Swaps in a minibinder for a putative restriction endonuclease domain

The target is a putative restriction endonuclease domain-containing protein from Terriglobia.

Target sequence: MAALTHLMTVEEFRKLPKGGGGVSYELHHGELVTVTRPKLKHSLIQHNVLHLFEKLAEPGSWVLIEMAFRPLPEHEIWAADVGYLSKERRLQADPDDNVRGAPDIVVEVLSPSNTAAELYDREQICLANGTKEFWVADSDRRQVKVTTPDGRTVTWRSGQEIPLSLFAGDARIKVDDIFRY

Starting binder sequence: QLEEIAKMMYTLRRESKAASKKIQELEDDDDDDDDDDEALAFYKALNRALLEGYKALDQEYAELEKQ

Predicted starting complex, target first:
């Protein structure tokens, strides 16, 4: 065993050479984790969510595919498949950094590489650090599971509409529009 | 001192990941036995405490690194 247990910091992560090929990286509790590039279906679902949110989000907010964020200061850098950041949070962000804390909405598009335990861990950390709604979009079941900080979960299925409670008015999006391709 | 904080952080995250796995195993059991509900509540509380500890240590690490 090495004489020192070393956790990679955000600063050290940023100094790494850029990766090649079809991989990207996240920093999970000081460990470098390889994230495979998404397949086309996954990317199309991300695009659909981005588009639907952008039509309805308040002016001055951000909606981004692969929104990178630091849920905690020194040892975590993650990327949301789609992230939404309110105008208030956006105005506090430093474009030369990553989003501090977790986005107001985190959308994860379920892929075969996800385990339930890893997704739960991600959800809990996000909801504890700024996320107001954590979405899991499951294309196989054509459903979206939305969890809030109080631990309540609502599942929206094909044929239903998801209320965008963080957006103005009675904004809603159709579950079927998320999975259209 | 940073090394000691990092060791504690590593331990807390390993324990949190184990708790998350246990929580998911209990939730995948379709038997809604009261014993399962009690165990689930225990592991959720444990995991919450572990993550709060991890958060506090990461904040302390950040403060010490500025020095």
């Amino acid at each position: 065993m090495a004489a020192l247990t070393h956790l990679m910091t955000v600063e050290e992560f940023r100094k790494l050479p850029k990766g090649g090929g079809g991989v990207s990286y996240e920093l999970h509790h000081g460990e470098l984790v390889t994230v495979t590039r998404p397949k086309l279906k996954h990317s199309l679902i991300q695009h659909n969510v981005l588009h639907l949110f952008e039509k309805l989000a308040e002016p001055g907010s951000w909606v981004l595919i692969e929104m990178a964020f630091r849920p905690l200061p020194e040892h975590e850098i993650w990327a949301a498949d789609v992230g939404y950041l309110s105008k208030e949070r956006r105005l506090q962000a430093d474009p030369d950094d990553n989003v501090r804390g977790a986005p107001d909405i985190v959308v994860e598009v379920l892929s075969p590489s996800n385990t339930a335990a890893e997704l739960y861990d991600r959800e809990q950390i996000c909801l504890a650090n700024g996320t107001k709604e954590f979405w899991v979009a499951d294309s196989d079941r054509r459903q979206v599971k939305v969890t809030t900080p109080d631990g309540r979960t609502v599942t929206w299925r094909s044929g239903q509409e998801i209320p965008l409670s963080l957006f103005a008015g009675d904004a809603r999006i159709k579950v079927d529009d998320i999975f259209r391709y | 001192q940073l090394e000691e904080i990092a060791k504690m952080m590593y331990t807390l995250r390993r324990e949190s990941k184990a708790a998350s796995k246990k929580i998911q195993e209990l939730e995948d059991d379709d038997d809604d036995d009261d014993d399962d509900d009690e165990a689930l509540a225990f592991y959720k509380a444990l995991n919450r405490a572990l993550l709060e500890g991890y958060k506090a240590l990461d904040q302390e690490y950040a403060e010490l690194e500025k020095q």

All structures and binding outcomes here are computed predictions, not measurements.

The first candidate carries E65K. On the binder's second helix, E65 lies near the like charges of target E11 and E74. Is binding preserved, improved or reduced following this swap?

Prediction: Improved. K65 forms salt bridges with both glutamates, so repulsion probably gives way to attraction. This candidate becomes the parent sequence, the best design so far, on which new swaps are made and judged.

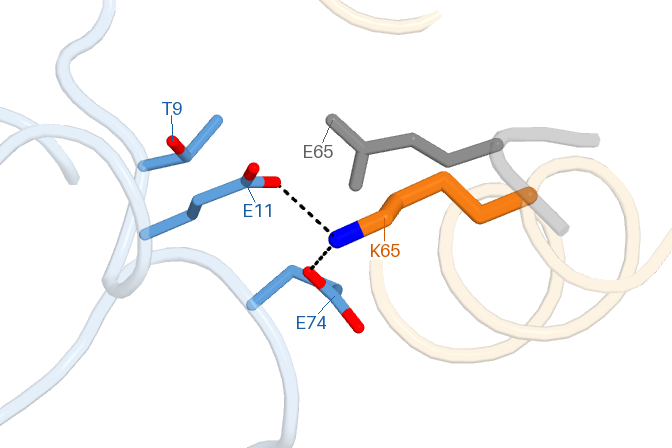
E65K beside target T9, E11 and E74, with the old side chain gray, the new one orange and target residues blue. Each close-up shows one of several predicted models, with close polar atoms joined by dashes; the text follows the consensus of the predictions, so the two can differ.

Binder Q59, on the same helix, only grazes target P73. What outcome would you predict for Q59E on complex formation?

Prediction: Complex formation is expected to be favoured. E59 rests against P73, and the closer fit may help, though it does not explain why a negative charge suits this spot. The swap is kept.

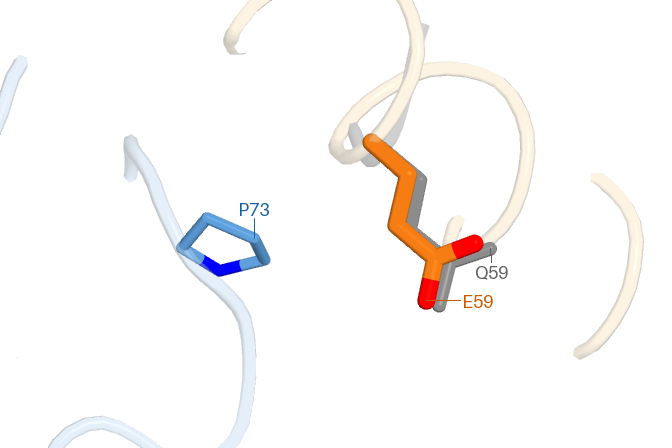
Q59E beside target P73.

The next candidate pairs E3W with R13N on the first helix. Binder E3 has no lasting target contact, while R13 lies against target H29, hydrogen-bonds to its backbone and forms a salt bridge with target E31. Is the interaction likely to be reinforced?

Prediction: No, likely undermined severely. No reliable bound arrangement emerges, and both swaps are dropped. Losing arginine's reach and charge is a plausible cause, but the tryptophan may contribute.

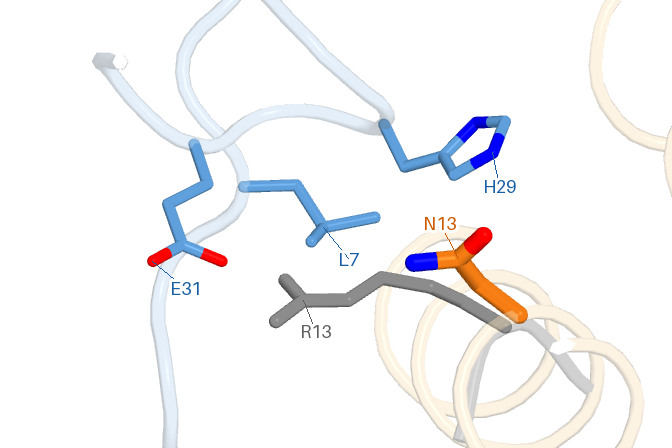
R13N overlaid on the parent sequence's pose, with target L7, H29 and E31.

Binder E15, on the first helix, makes no steady target contact. D58, on the second, nestles against target loop residues L72, P73 and E74, and hydrogen-bonds to H75 and the E74 backbone. What are E15A and D58S together likely to do to binding?

Prediction: Likely diminish it. A15 stays free of the target, while S58 merely brushes the loop and makes neither hydrogen bond. That loss is the likelier cause, although the swaps are not separated and other contacts also shift. Neither is kept.

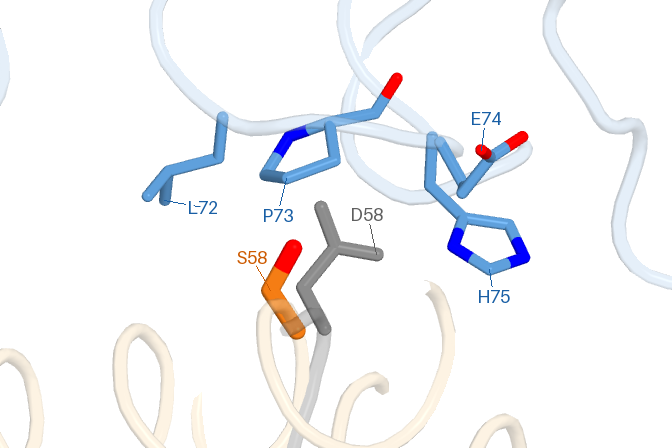
D58S with target L72, P73, E74 and H75.

Another candidate combines R13Y and D58L, replacing the arginine that meets target H29 and E31 and the aspartate that holds the target's L72 to H75 loop. Does it bind less or more avidly than the parent sequence?

Prediction: Far less avidly. The binder cannot be placed on the target with confidence. Both swaps remove a charged, hydrogen-bonding side chain, so either could be responsible. The parent sequence stands.

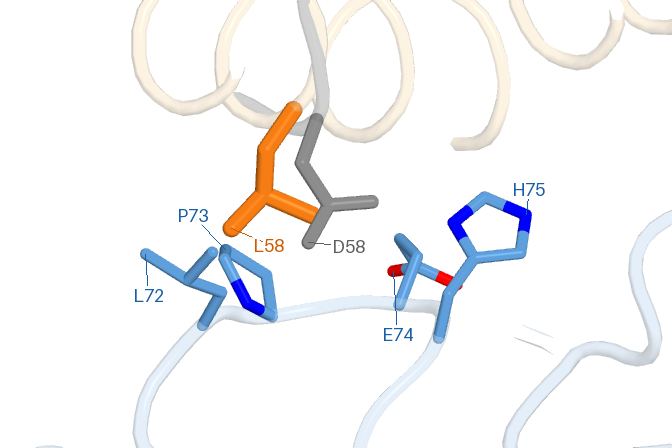
D58L overlaid on the parent sequence's pose, with target L72, P73, E74 and H75.

Q24, on the binder's first helix, touches target A116. True or false: with Q24I, the binder no longer binds as well as the parent sequence?

Prediction: False; it is modelled to bind better now. I24 covers target A116, A117 and Y120, a helical patch whose methyl groups and aromatic ring probably suit a nonpolar side chain better than an amide. The swap carries forward.

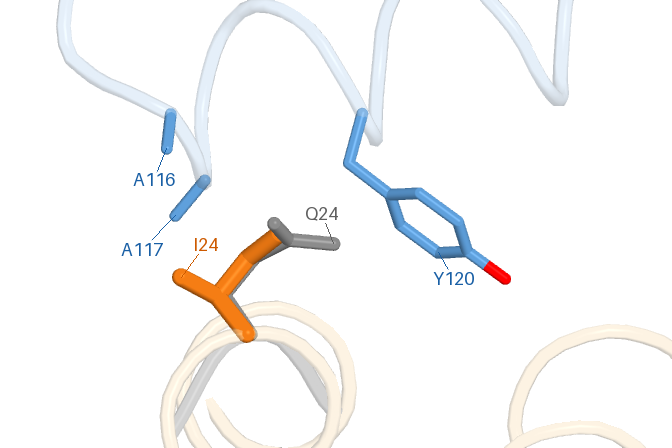
Q24I with target A116, A117 and Y120.

D58K reverses the charge of the binder residue that sits against target L72, P73 and E74 and hydrogen-bonds to H75 and the E74 backbone. Is binding preserved, improved or reduced?

Prediction: Greatly reduced. No dependable complex is found, and the swap is discarded. Lysine is longer than aspartate and cannot accept hydrogen bonds, which suggests that the fit to this loop matters more than offering a positive charge to target E74.

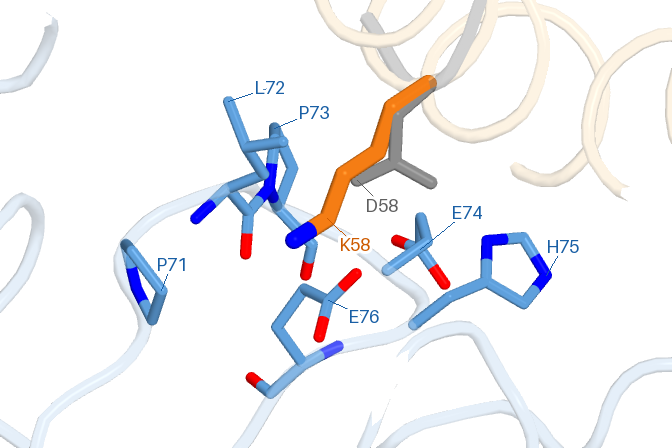
D58K overlaid on the parent sequence's pose, with target P71 through E76.

On the first helix, binder Y10 leans on target L4 and L7, while binder S20 skims target A117, Y120 and D121. How would you expect Y10H plus S20T to affect complex formation?

Prediction: Complex formation is predicted to be favoured. H10 retains only the L7 contact, and T20 settles against A117 and Y120. Threonine's extra methyl group may improve the packing, but neither swap can be credited alone. Both join the parent sequence.

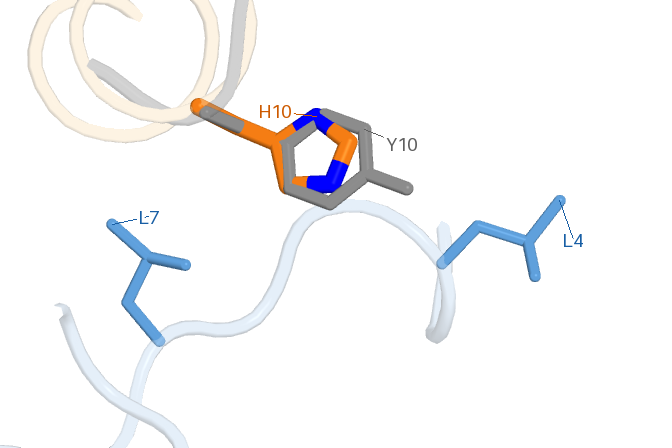
Y10H with target L4 and L7.

Binder K44, on the second helix, makes glancing contact with target Y120. Is the interaction likely to be reinforced by K44F?

Prediction: No, likely undermined. F44 presses against Y120, but binder I24 loses its own contact with that ring. The new contact may come at the expense of a more useful one. K44 stays.

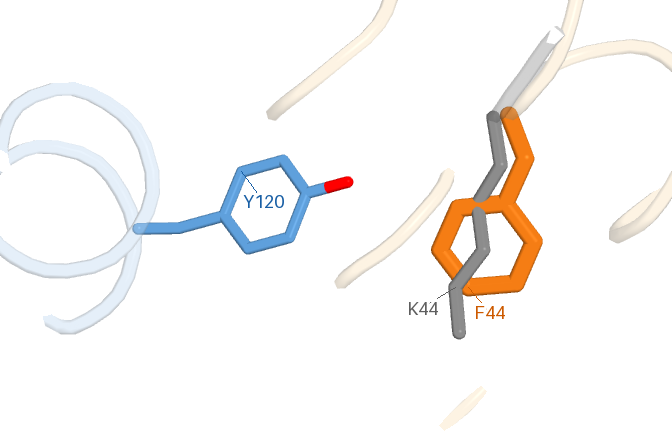
K44F beside target Y120.

D34, on the binder's second helix, has no regular partner on the target. What is D34E likely to do to binding?

Prediction: Likely next to nothing. E34 keeps the charge and also stays off the target, so the added length probably matters little. The swap is not adopted.

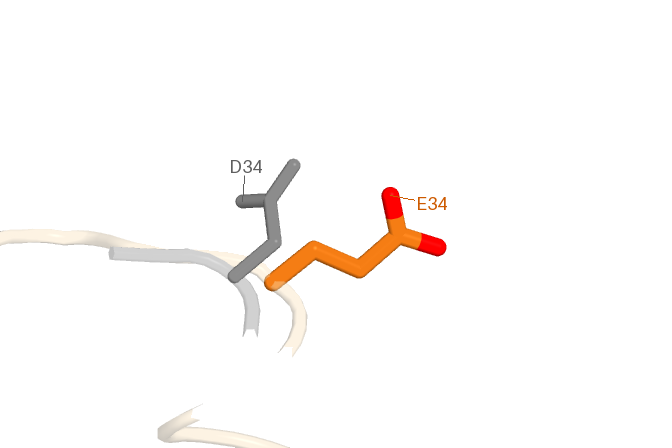
D34E, with no target residue near enough to draw.

E60Q removes a charge from a second-helix position that lacks steady target contact. Does this candidate bind less or more avidly than the parent sequence?

Prediction: About equally avidly. Q60 finds no partner either, so this charge appears unimportant to the interface. The parent sequence retains E60.

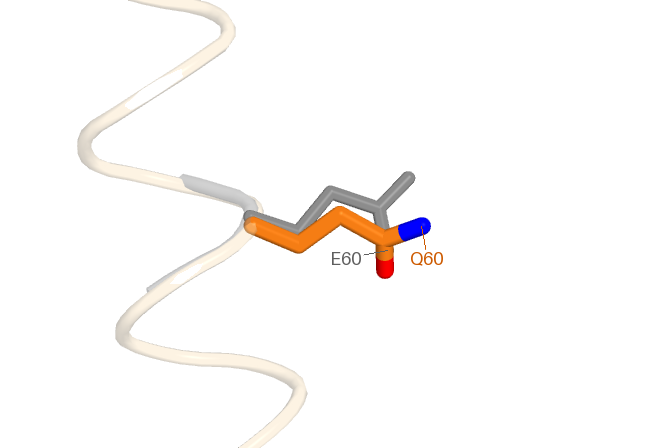
E60Q, with no target residue in drawing range.

Binder Y61, on the second helix, lies against target T9, E74 and H75. True or false: with Y61R, the binder no longer binds as well as the parent sequence?

Prediction: True, it is expected to bind much less well. The candidate has no convincing placement on the target and is set aside. Arginine could in principle pair with target E74, but apparently cannot replace the packing of the ring.

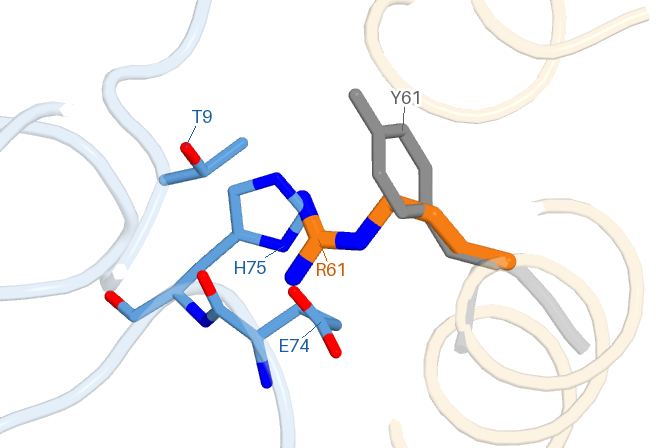
Y61R overlaid on the parent sequence's pose, with target T9, E74 and H75.

E27, on the binder's first helix, makes no consistent contact with the target. Is binding preserved, improved or reduced following E27L?

Prediction: Roughly preserved. L27 also fails to engage the target, and a nonpolar side chain presumably adds little without a surface to cover. E27 remains.

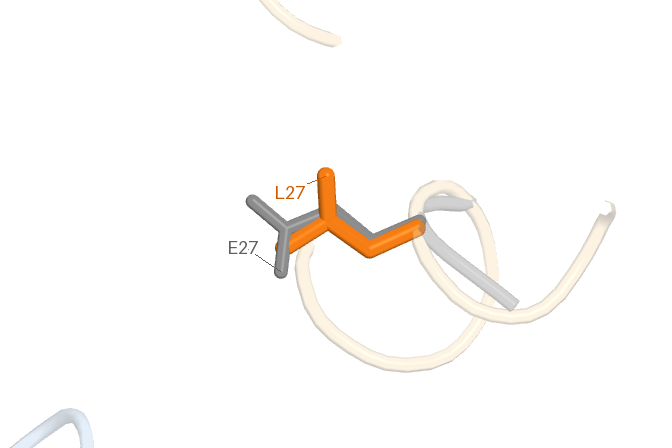
E27L, with no target residue close enough to show.

Y61S puts a small polar side chain where the binder's tyrosine meets target T9, E74 and H75. What outcome would you predict for complex formation?

Prediction: Complex formation is predicted to be strongly disfavoured. S61 loses T9 and scarcely reaches E74 and H75, while binder H10 loses target L7. Together with Y61R, this suggests that neither a hydroxyl nor a long chain substitutes for the aromatic ring. Y61 is retained.

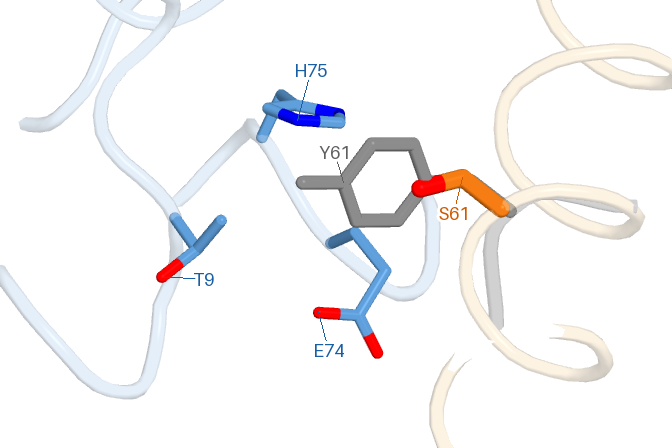
Y61S with target T9, E74 and H75.

In the current parent sequence, R13 touches and hydrogen-bonds to target H29 and forms a salt bridge with target D121. Binder L51, on the second helix, rests on target I125. Is the interaction likely to be reinforced by R13N with L51F?

Prediction: No, likely undermined. F51 spreads across target L72, I125 and A128. N13 still touches H29 and bonds to its backbone, but the D121 salt bridge is gone. That loss may outweigh both the wider packing and a new bridge from binder K17 to target E31, though neither swap is tested alone. Both are dropped.

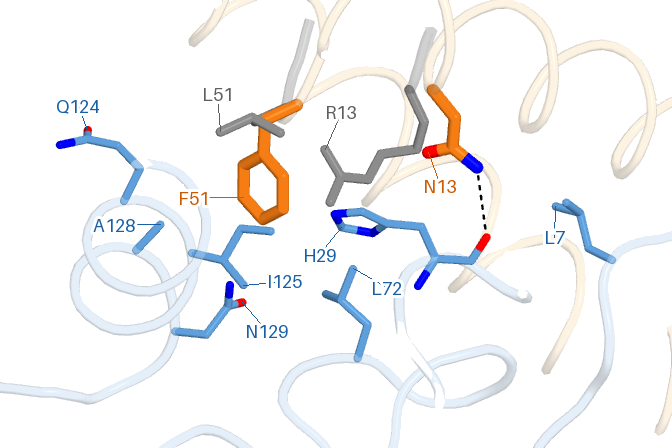
L51F and R13N with target residues including H29, L72, I125 and A128.

The best design overall carries Y10H, S20T, Q24I, Q59E and E65K. It is predicted to bind far better than the starting binder, with a confidently modelled interface.

Final binder sequence: QLEEIAKMMHTLRRESKAATKKIIELEDDDDDDDDDDEALAFYKALNRALLEGYKALDEEYAELKKQ

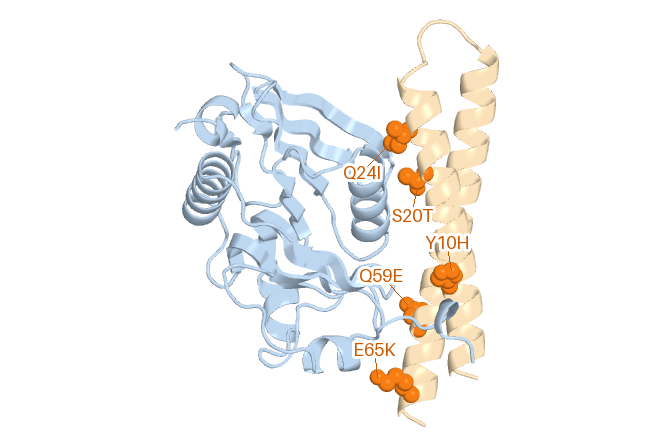
The whole final complex, with the target pale blue, the binder pale orange and side chains that differ from the start as orange spheres.

For this target, the predictions favour a binder that holds the loop around target E74 and H75 with a short hydrogen-bond acceptor, D58, and an aromatic ring, Y61. They favour a positive K65 facing target E11 and E74, a glutamate at binder position 59 beside target P73, and a nonpolar I24 on target A116, A117 and Y120. Binder H10 and T20 are supported as a pair. The long, positive R13 near target H29 and D121 seems worth keeping, although that evidence comes only from paired swaps.

The predictions argue against lysine at binder position 58, and probably serine or leucine there too. They also disfavour arginine or serine at 61, a negative charge at 65 and phenylalanine at 44. The swaps tried at binder positions 27, 34 and 60, which lie off the interface, offer no predicted gain.